# Reading a minibinder's interface with RsfS

The target is the ribosomal silencing factor RsfS, from Bacillota.

Target sequence: MTKVEIIQKALEDKKATNIEVLDVAEQTSLADYFVVASCQSTVQVRASVDEIEEKLEEAGFEINHKEGYRGGSWILVDCGDVIVHVMQHEMREFYAIERLWDDVGNVDESEEE

Starting minibinder: SAEEELEAVLEEFRNSPSTMGRYVYWDVSNPLRNALRAAGGSPKKREAVYRKFLETAQLMRDFVREERAEQ

In silico complex, binder last:
């Protein structure tokens, strides 16, 4: 299994939702892929991250570092060429960046003209 | 101005010592560019874009700062 496939499986096993895989190799030097997922609680976020780490290590992949593990509302797992973001759904709604396009695109502008 | 404030917040993300902060920079920058392209030359639409992105960016800045302080 690829690194991304192992991560997806771990997230699914822990019942994470809204799992997205983004190919970003041509957009940023941070990674080749971002994997983003939602969980219901900080406990589930931590459990999902623990599962990802366990499965990756069992497959012989290394983890560089984690950020936000203590807080648990958003944990970043740096897997090298893949960076994983696991967020409690409340946090993901709070950080609703992807919706900004839709809102602006639909904003009628009685601006000039 | 909202544009100047947003640029300052984004610069903090771009230079963040954390991967989380640099990710936010990437995550905001592309949608912002596309939203500004959609707004075109309209000053009112562009200002609305800057204000909307600034609100989210400021909240994320506070969050990232707090997460770093707790580590």
């Amino acid at each position: 299994m690829t690194k991304v496939e192992i991560i997806q499986k771990a997230l699914e096993d822990k019942k994470a939702t809204n799992i997205e895989v983004l190919d970003v190799a041509e957009q940023t030097s941070l990674a080749d892929y971002f994997v983003v997922a939602s969980c219901q609680s900080t406990v589930q976020v931590r459990a999902s991250v623990d599962e990802i780490e366990e499965k990756l290590e069992e497959a012989g992949f290394e983890i560089n570092h984690k950020e936000g593990y203590r807080g648990g509302s958003w944990i970043l797992v740096d897997c090298g060429d893949v960076i994983v973001h696991v967020m409690q759904h409340e946090m993901r709604e709070f950080y609703a960046i992807e919706r900004l396009w839709d809102d602006v695109g639909n904003v009628d502008e009685s601006e000039e003209e | 101005s909202a544009e100047e404030e947003l640029e300052a917040v984004l610069e903090e993300f771009r230079n963040s010592p954390s991967t989380m902060g640099r990710y936010v920079y990437w995550d905001v920058s592309n949608p912002l560019r596309n939203a500004l392209r959609a707004a075109g030359g309209s000053p009112k639409k562009r200002e609305a874009v800057y204000r909307k992105f600034l609100e989210t960016a400021q909240l994320m800045r506070d969050f990232v700062r707090e997460e770093r302080a707790e580590q």

All structures and binding changes here are computed predictions, not measurements.

## Side chains along the binder's third helix

Q: Round 1: real talk, is Phe63→Gly bad news for binding?

A: Yes, predicted binding suffers badly. Phe63, in helix 3, rests against the target's Trp74 and Met91, and with glycine the binder cannot be placed reliably. Removing the ring probably leaves a hydrophobic gap, and glycine may also loosen the helix. The starting design remains the reference, meaning the best design so far, on which each new replacement is made.

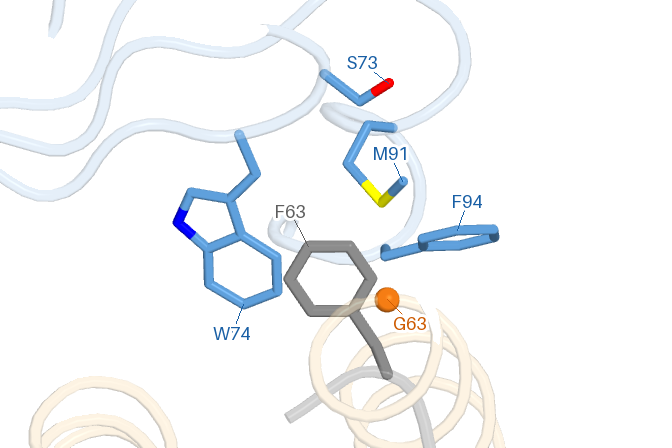
Phe63→Gly near target Trp74, Met91 and Phe94, with the old side chain in gray, the new one in orange and target residues in blue. In every panel, a dashed line is a polar contact in that particular model; the text follows the consensus of the predictions, so the two can differ.

Q: Round 2: is Val49→Tyr affinity-enhancing, affinity-reducing or neutral?

A: Neutral, by prediction. Tyrosine meets the target's Val104 just as valine does, while binder Lys45 loses touch with target Glu109. The larger ring finds no new partner, and Val49 stays.

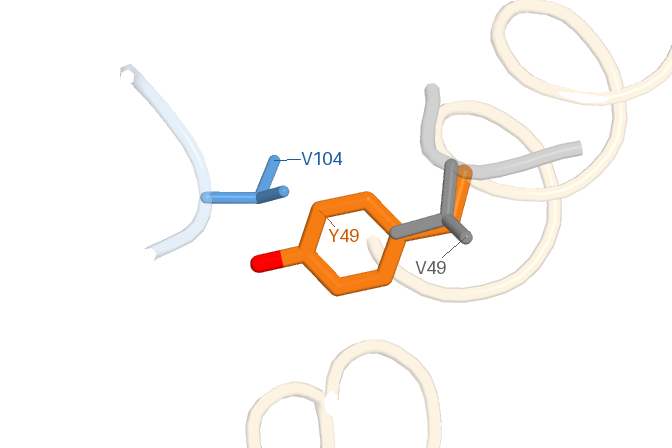
Val49→Tyr beside target Val104.

Q: Round 3: does Val49→Leu make the binder less effective?

A: No, it is modelled as equally effective. Leucine also sits against target Val104, suggesting that this spot accepts hydrophobic side chains of several sizes without rewarding bulk. The reference is unchanged.

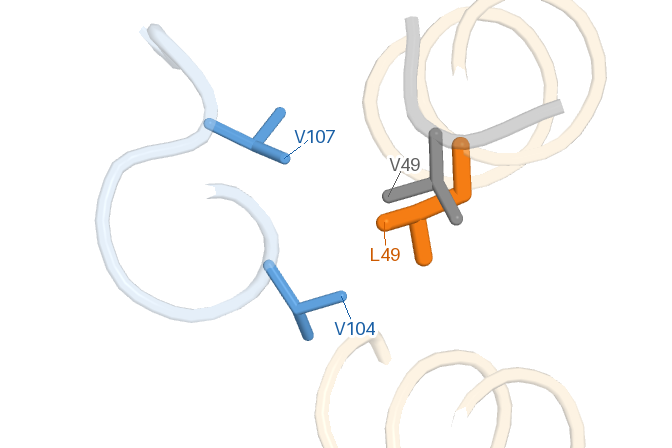
Val49→Leu with target Val104 and Val107.

## The front half of helix 2

Q: Round 4: rank Arg22→Pro against the reference. Which binds more strongly?

A: The reference, by a wide predicted margin. Arg22 lies against target Leu30, whereas the proline variant yields no trustworthy complex. Proline lacks the backbone NH that helical hydrogen bonds need, so it may distort helix 2.

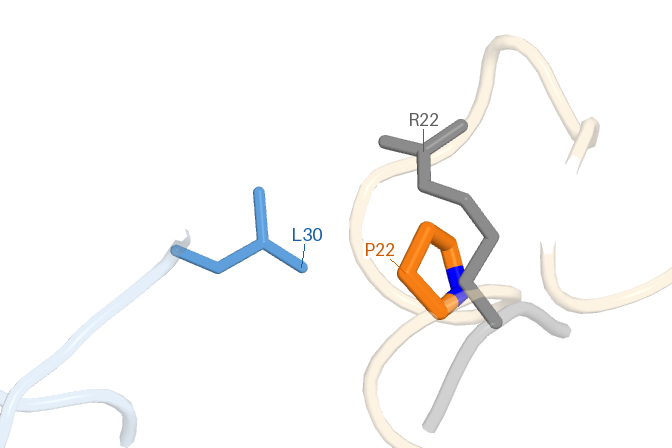
Arg22→Pro next to target Leu30.

Q: Round 5: I'm deciding whether to order Met20→Phe. Does it bind better or worse than the reference?

A: Much worse, the prediction says. Met20 nestles among target Glu67, Trp74 and Leu76 and makes a backbone hydrogen bond to that glutamate. With phenylalanine, no convincing binding arrangement emerges. A rigid ring may not fit where flexible methionine can, and Met20 is kept.

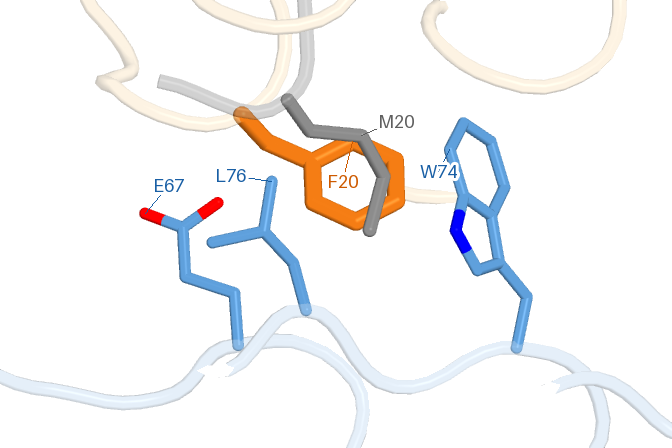
Met20→Phe among target Glu67, Trp74 and Leu76.

Q: Round 6: does Trp26→Asp bring about stronger binding?

A: No, computed binding weakens sharply. Trp26 covers the target's Val24, Gln27, Thr28 and Phe34, and aspartate leaves the binder's placement uncertain. A small, charged group is presumably a poor substitute for that broad ring, so the reference stands.

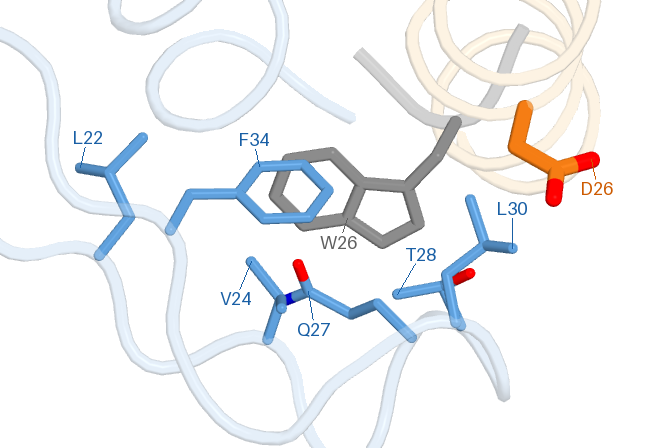
Trp26→Asp facing target Val24, Gln27, Thr28 and Phe34.

Q: Round 7: frankly, is Arg22→Phe bad news?

A: Yes, predicted binding suffers greatly. Arginine's contact with target Leu30 gives way to a complex too uncertain to interpret. Phenylalanine is compatible with helices, so proline's backbone problem cannot account for both results. Arginine's flexibility or charge may matter, and it stays.

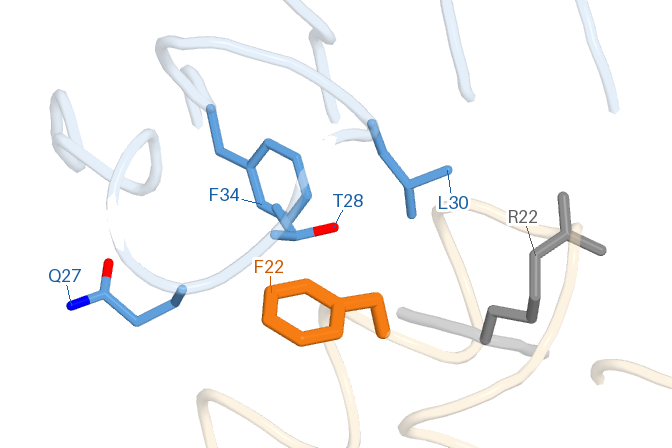
Arg22→Phe near target Gln27, Thr28, Leu30 and Phe34.

## Around the target's Tyr95 and Phe34

Q: Round 8: how would you classify Thr56→His for affinity: enhancing, reducing or neutral?

A: Affinity-enhancing, as modelled. Thr56, in helix 3, only grazes target Ile97 and Leu100. Histidine reaches farther, settling against Tyr95 and Leu100 and hydrogen-bonding to the Tyr95 backbone. Binder Pro31 also picks up target Ile97, and binder Lys44 meets target Glu112. A ring with polar nitrogens seems suited to a site offering both hydrophobic surface and an accessible backbone. His56 joins the reference.

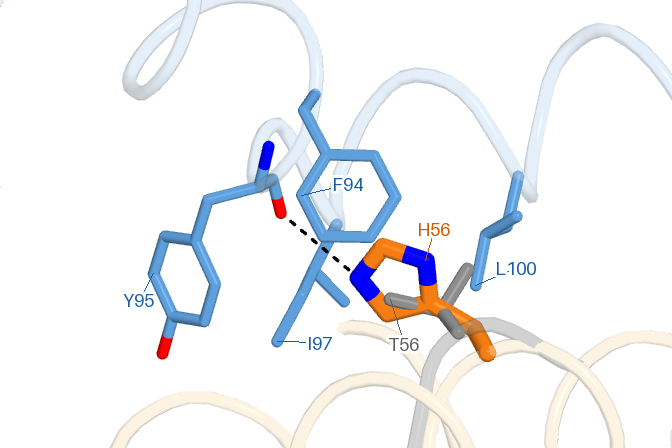
Thr56→His with target Phe94, Tyr95, Ile97 and Leu100.

Q: Round 9: does Tyr23→His render the binder less effective?

A: Yes, it is predicted to be far less effective. Tyr23, in helix 2, sits among target Phe34, Trp74, His85 and Tyr95. Histidine keeps these neighbours and even adds a hydrogen bond to His85, while binder Lys52 gains target Val104. However, binder His56 loses its bond to the Tyr95 backbone, and Lys44 leaves target Glu112. The smaller, more polar ring may fill this aromatic pocket too poorly for a new hydrogen bond to compensate. Tyr23 stays.

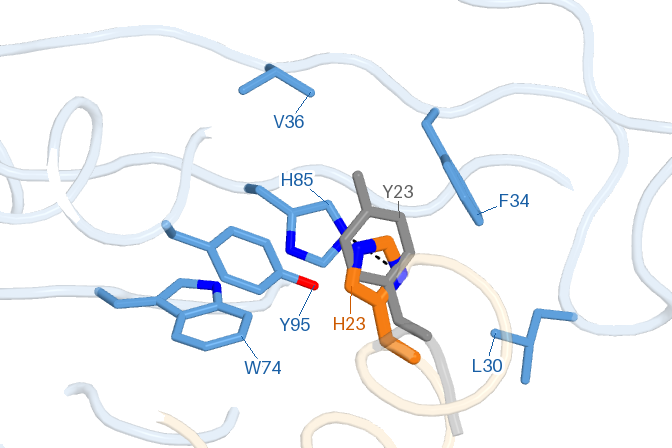
Tyr23→His among target Phe34, Trp74, His85 and Tyr95.

Q: Round 10: which binds more strongly, Trp26→Asn or the reference?

A: The reference is expected to bind far more strongly. Without tryptophan spanning target Val24, Gln27, Thr28 and Phe34, the binder again finds no dependable position. Neutral asparagine fails as aspartate does, which points to the missing ring more than to charge.

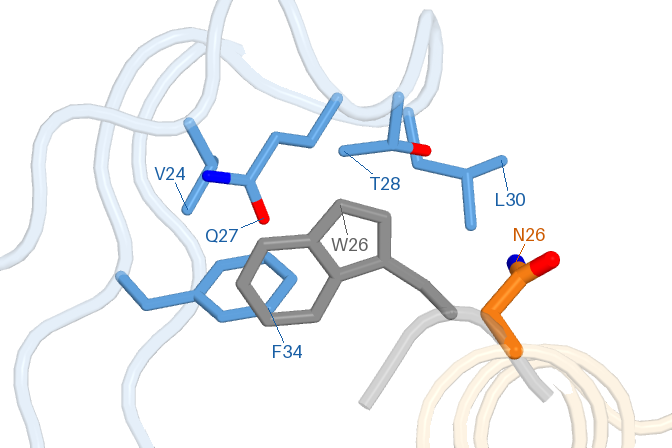
Trp26→Asn facing target Val24, Gln27, Thr28 and Phe34.

## The rim of the interface

Q: Round 11: suppose I order Glu70→Asp. Should I expect better or worse binding?

A: Neither, predicted binding is about the same. Both acids, at the end of helix 3, merely brush target Arg70. The salt bridge between binder Lys52 and target Asp103 disappears at no evident cost. The reference keeps Glu70.

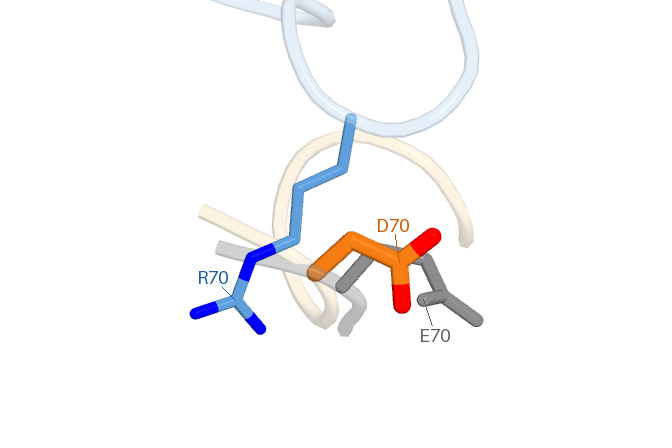
Glu70→Asp near target Arg70.

Q: Round 12: does Ser18→Leu give stronger binding than the reference?

A: Yes, stronger binding is predicted. Ser18, in the loop before helix 2, hardly reaches target Glu67, but leucine leans against it, plausibly using the nonpolar stretch of the glutamate side chain. Binder Asp27 and His56 both gain contact with target Ile97, while Arg22 lets go of target Leu30. Leu18 is carried forward.

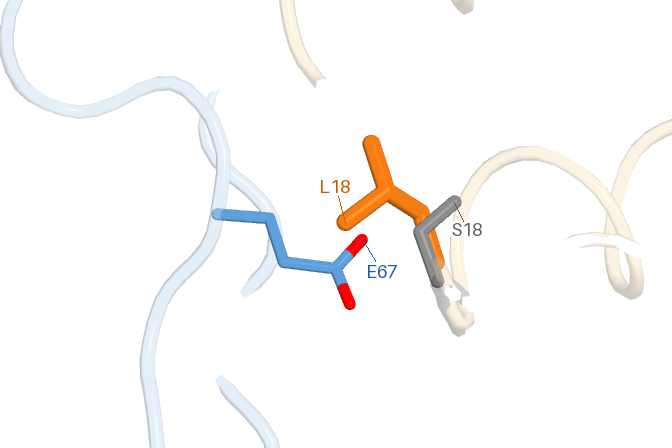
Ser18→Leu beside target Glu67.

Q: Round 13: honestly, is Tyr25→Ala bad news for binding?

A: No, the computed news is neutral. Neither side chain at this helix 2 position holds a consistent contact with the target, which probably explains why the ring is dispensable. Binder His56 slips away from target Ile97, and the replacement is not adopted.

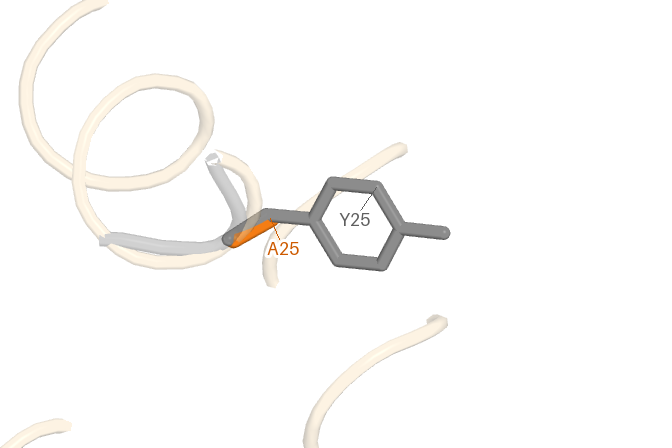
Tyr25→Ala, with no target residue close enough to draw.

## Contacts near the target's Phe94 and Glu67

Q: Round 14: does His56→Asn count as affinity-enhancing, affinity-reducing or neutral?

A: Affinity-reducing, in the prediction. In the current reference, His56 hydrogen-bonds to the backbones of target Phe94 and Tyr95 and presses against Tyr95, Ile97 and Leu100. Asparagine retains only the Phe94 bond and the Leu100 contact.

Elsewhere, binder Asp27, Asn34 and Ala48 lose target Ile97, Trp101 and Val107, respectively, while binder Arg22 and Phe53 gain Leu30 and Trp101. Hydrogen bonding without the ring's surface appears insufficient, so His56 stays.

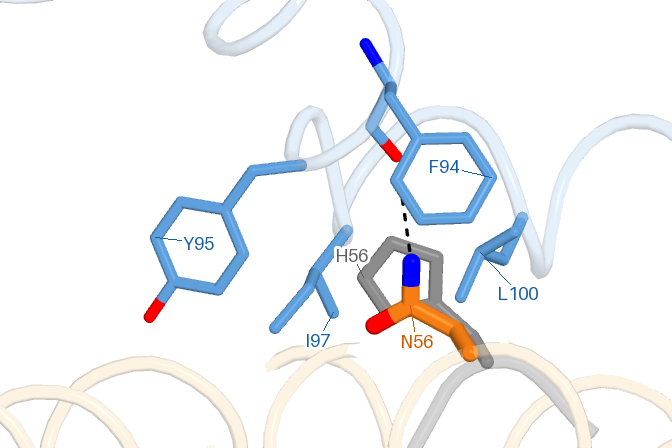
His56→Asn with target Phe94, Tyr95, Ile97 and Leu100.

Q: Round 15: does Thr19→Trp leave the binder less effective?

A: Yes, it is modelled as less effective. Thr19, at the start of helix 2, touches target Leu76 and makes both backbone and side-chain hydrogen bonds to target Glu67. Tryptophan gives up the side-chain bond, keeps the rest and spreads onto target Leu30, His65, Asp78 and Ile83. Binder Arg22 regains Leu30, and target Trp101 trades binder Asn34 for Phe53.

The wider footprint may not repay the lost hydroxyl or the cost of accommodating so much bulk. Thr19 is retained.

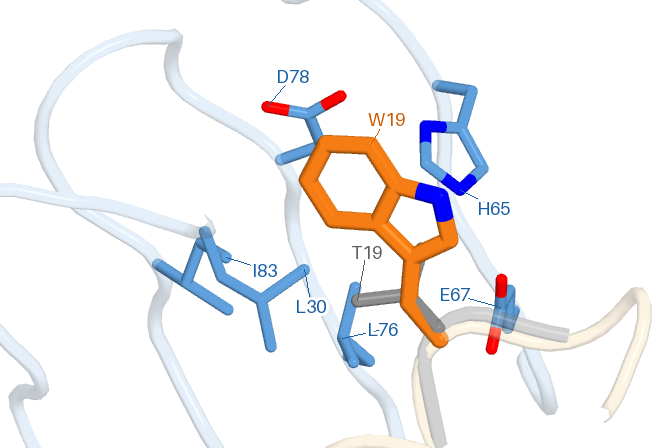
Thr19→Trp among target Leu30, His65, Glu67, Leu76, Asp78 and Ile83.

Q: Round 16: rank the binder's Glu67→Val against the reference. Which is stronger?

A: The variant appears stronger in the prediction. The binder's Glu67, in helix 3, only skims target Gly68, whereas valine rests against the target's own Glu67. Binder Gln71 gains hydrogen bonds to the backbones of target Lys66 and Gly68. Meanwhile, His56 trades contact with target Ile97 for Phe94, and binder Val24 loses target Trp74.

Removing a negative charge near a target glutamate may let the end of the helix settle closer. Val67 enters the reference.

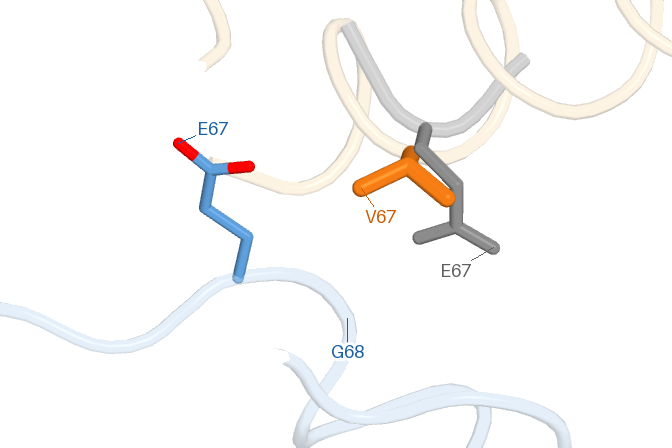
The binder's Glu67→Val beside target Glu67 and Gly68.

Q: Round 17: I'm weighing an order for His56→Ile. Is it better or worse than the reference?

A: Worse, with a large drop in predicted binding. Histidine contacts target Phe94, Tyr95 and Leu100 and bonds to the Tyr95 backbone. Isoleucine keeps only Leu100, and binder Tyr23 loses Tyr95 too. Like threonine, isoleucine branches close to the backbone and probably lacks the reach, and its side chain cannot form hydrogen bonds. His56 remains.

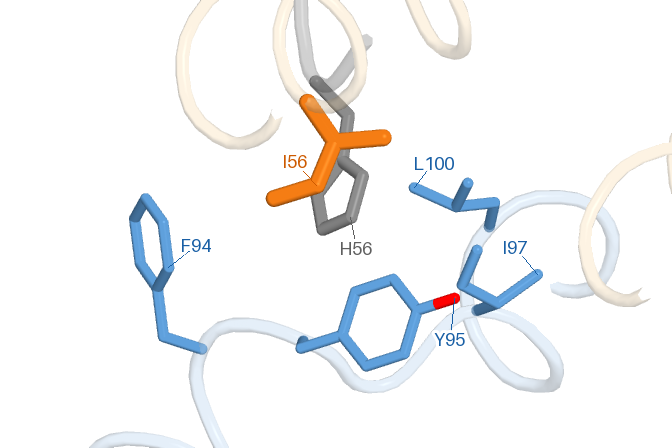
His56→Ile with target Phe94, Tyr95, Ile97 and Leu100.

## The whole interface

The best design in this series carries Ser18→Leu/Thr56→His/Glu67→Val. It is predicted to bind far better than the start, with a confidently modelled interface.

Final sequence: SAEEELEAVLEEFRNSPLTMGRYVYWDVSNPLRNALRAAGGSPKKREAVYRKFLEHAQLMRDFVREVRAEQ

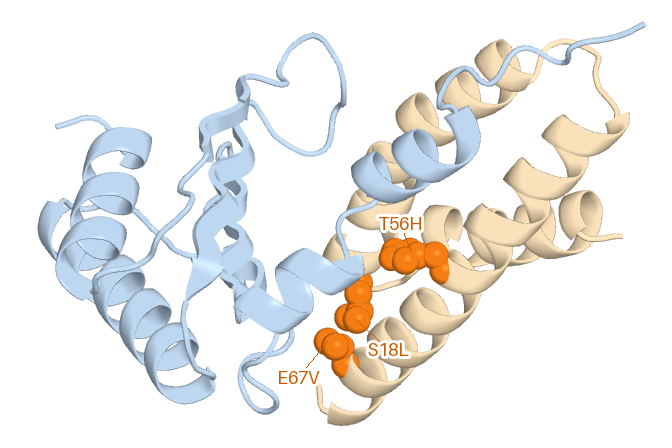
The whole final complex, with RsfS in pale blue, the binder in pale orange and the Ser18→Leu/Thr56→His/Glu67→Val side chains as orange spheres.

Against RsfS, the predictions favor a closely fitted, largely hydrophobic core. On helix 2, that means flexible Met20 against target Trp74 and Leu76, Tyr23 in the aromatic pocket, and broad Trp26 over the patch around target Phe34. On helix 3, it means Phe63 against target Trp74 and Met91, plus His56, which combines ring contact with a hydrogen bond to the target backbone and outranks threonine, asparagine and isoleucine.

Around the target's Glu67, they favor nonpolar side chains at binder positions 18 and 67, with compact threonine at 19. Binder positions 25, 49 and 70 look indifferent to the replacements tried.

They disfavor shrinking the core aromatics, putting bulky rings at 19 or 20, and exchanging Arg22 for proline or phenylalanine, although its intermittent contact does not explain that sensitivity. An extra hydrogen bond or a wider footprint is not enough by itself: the predictions seem to reward side chains that match their site in both shape and polarity.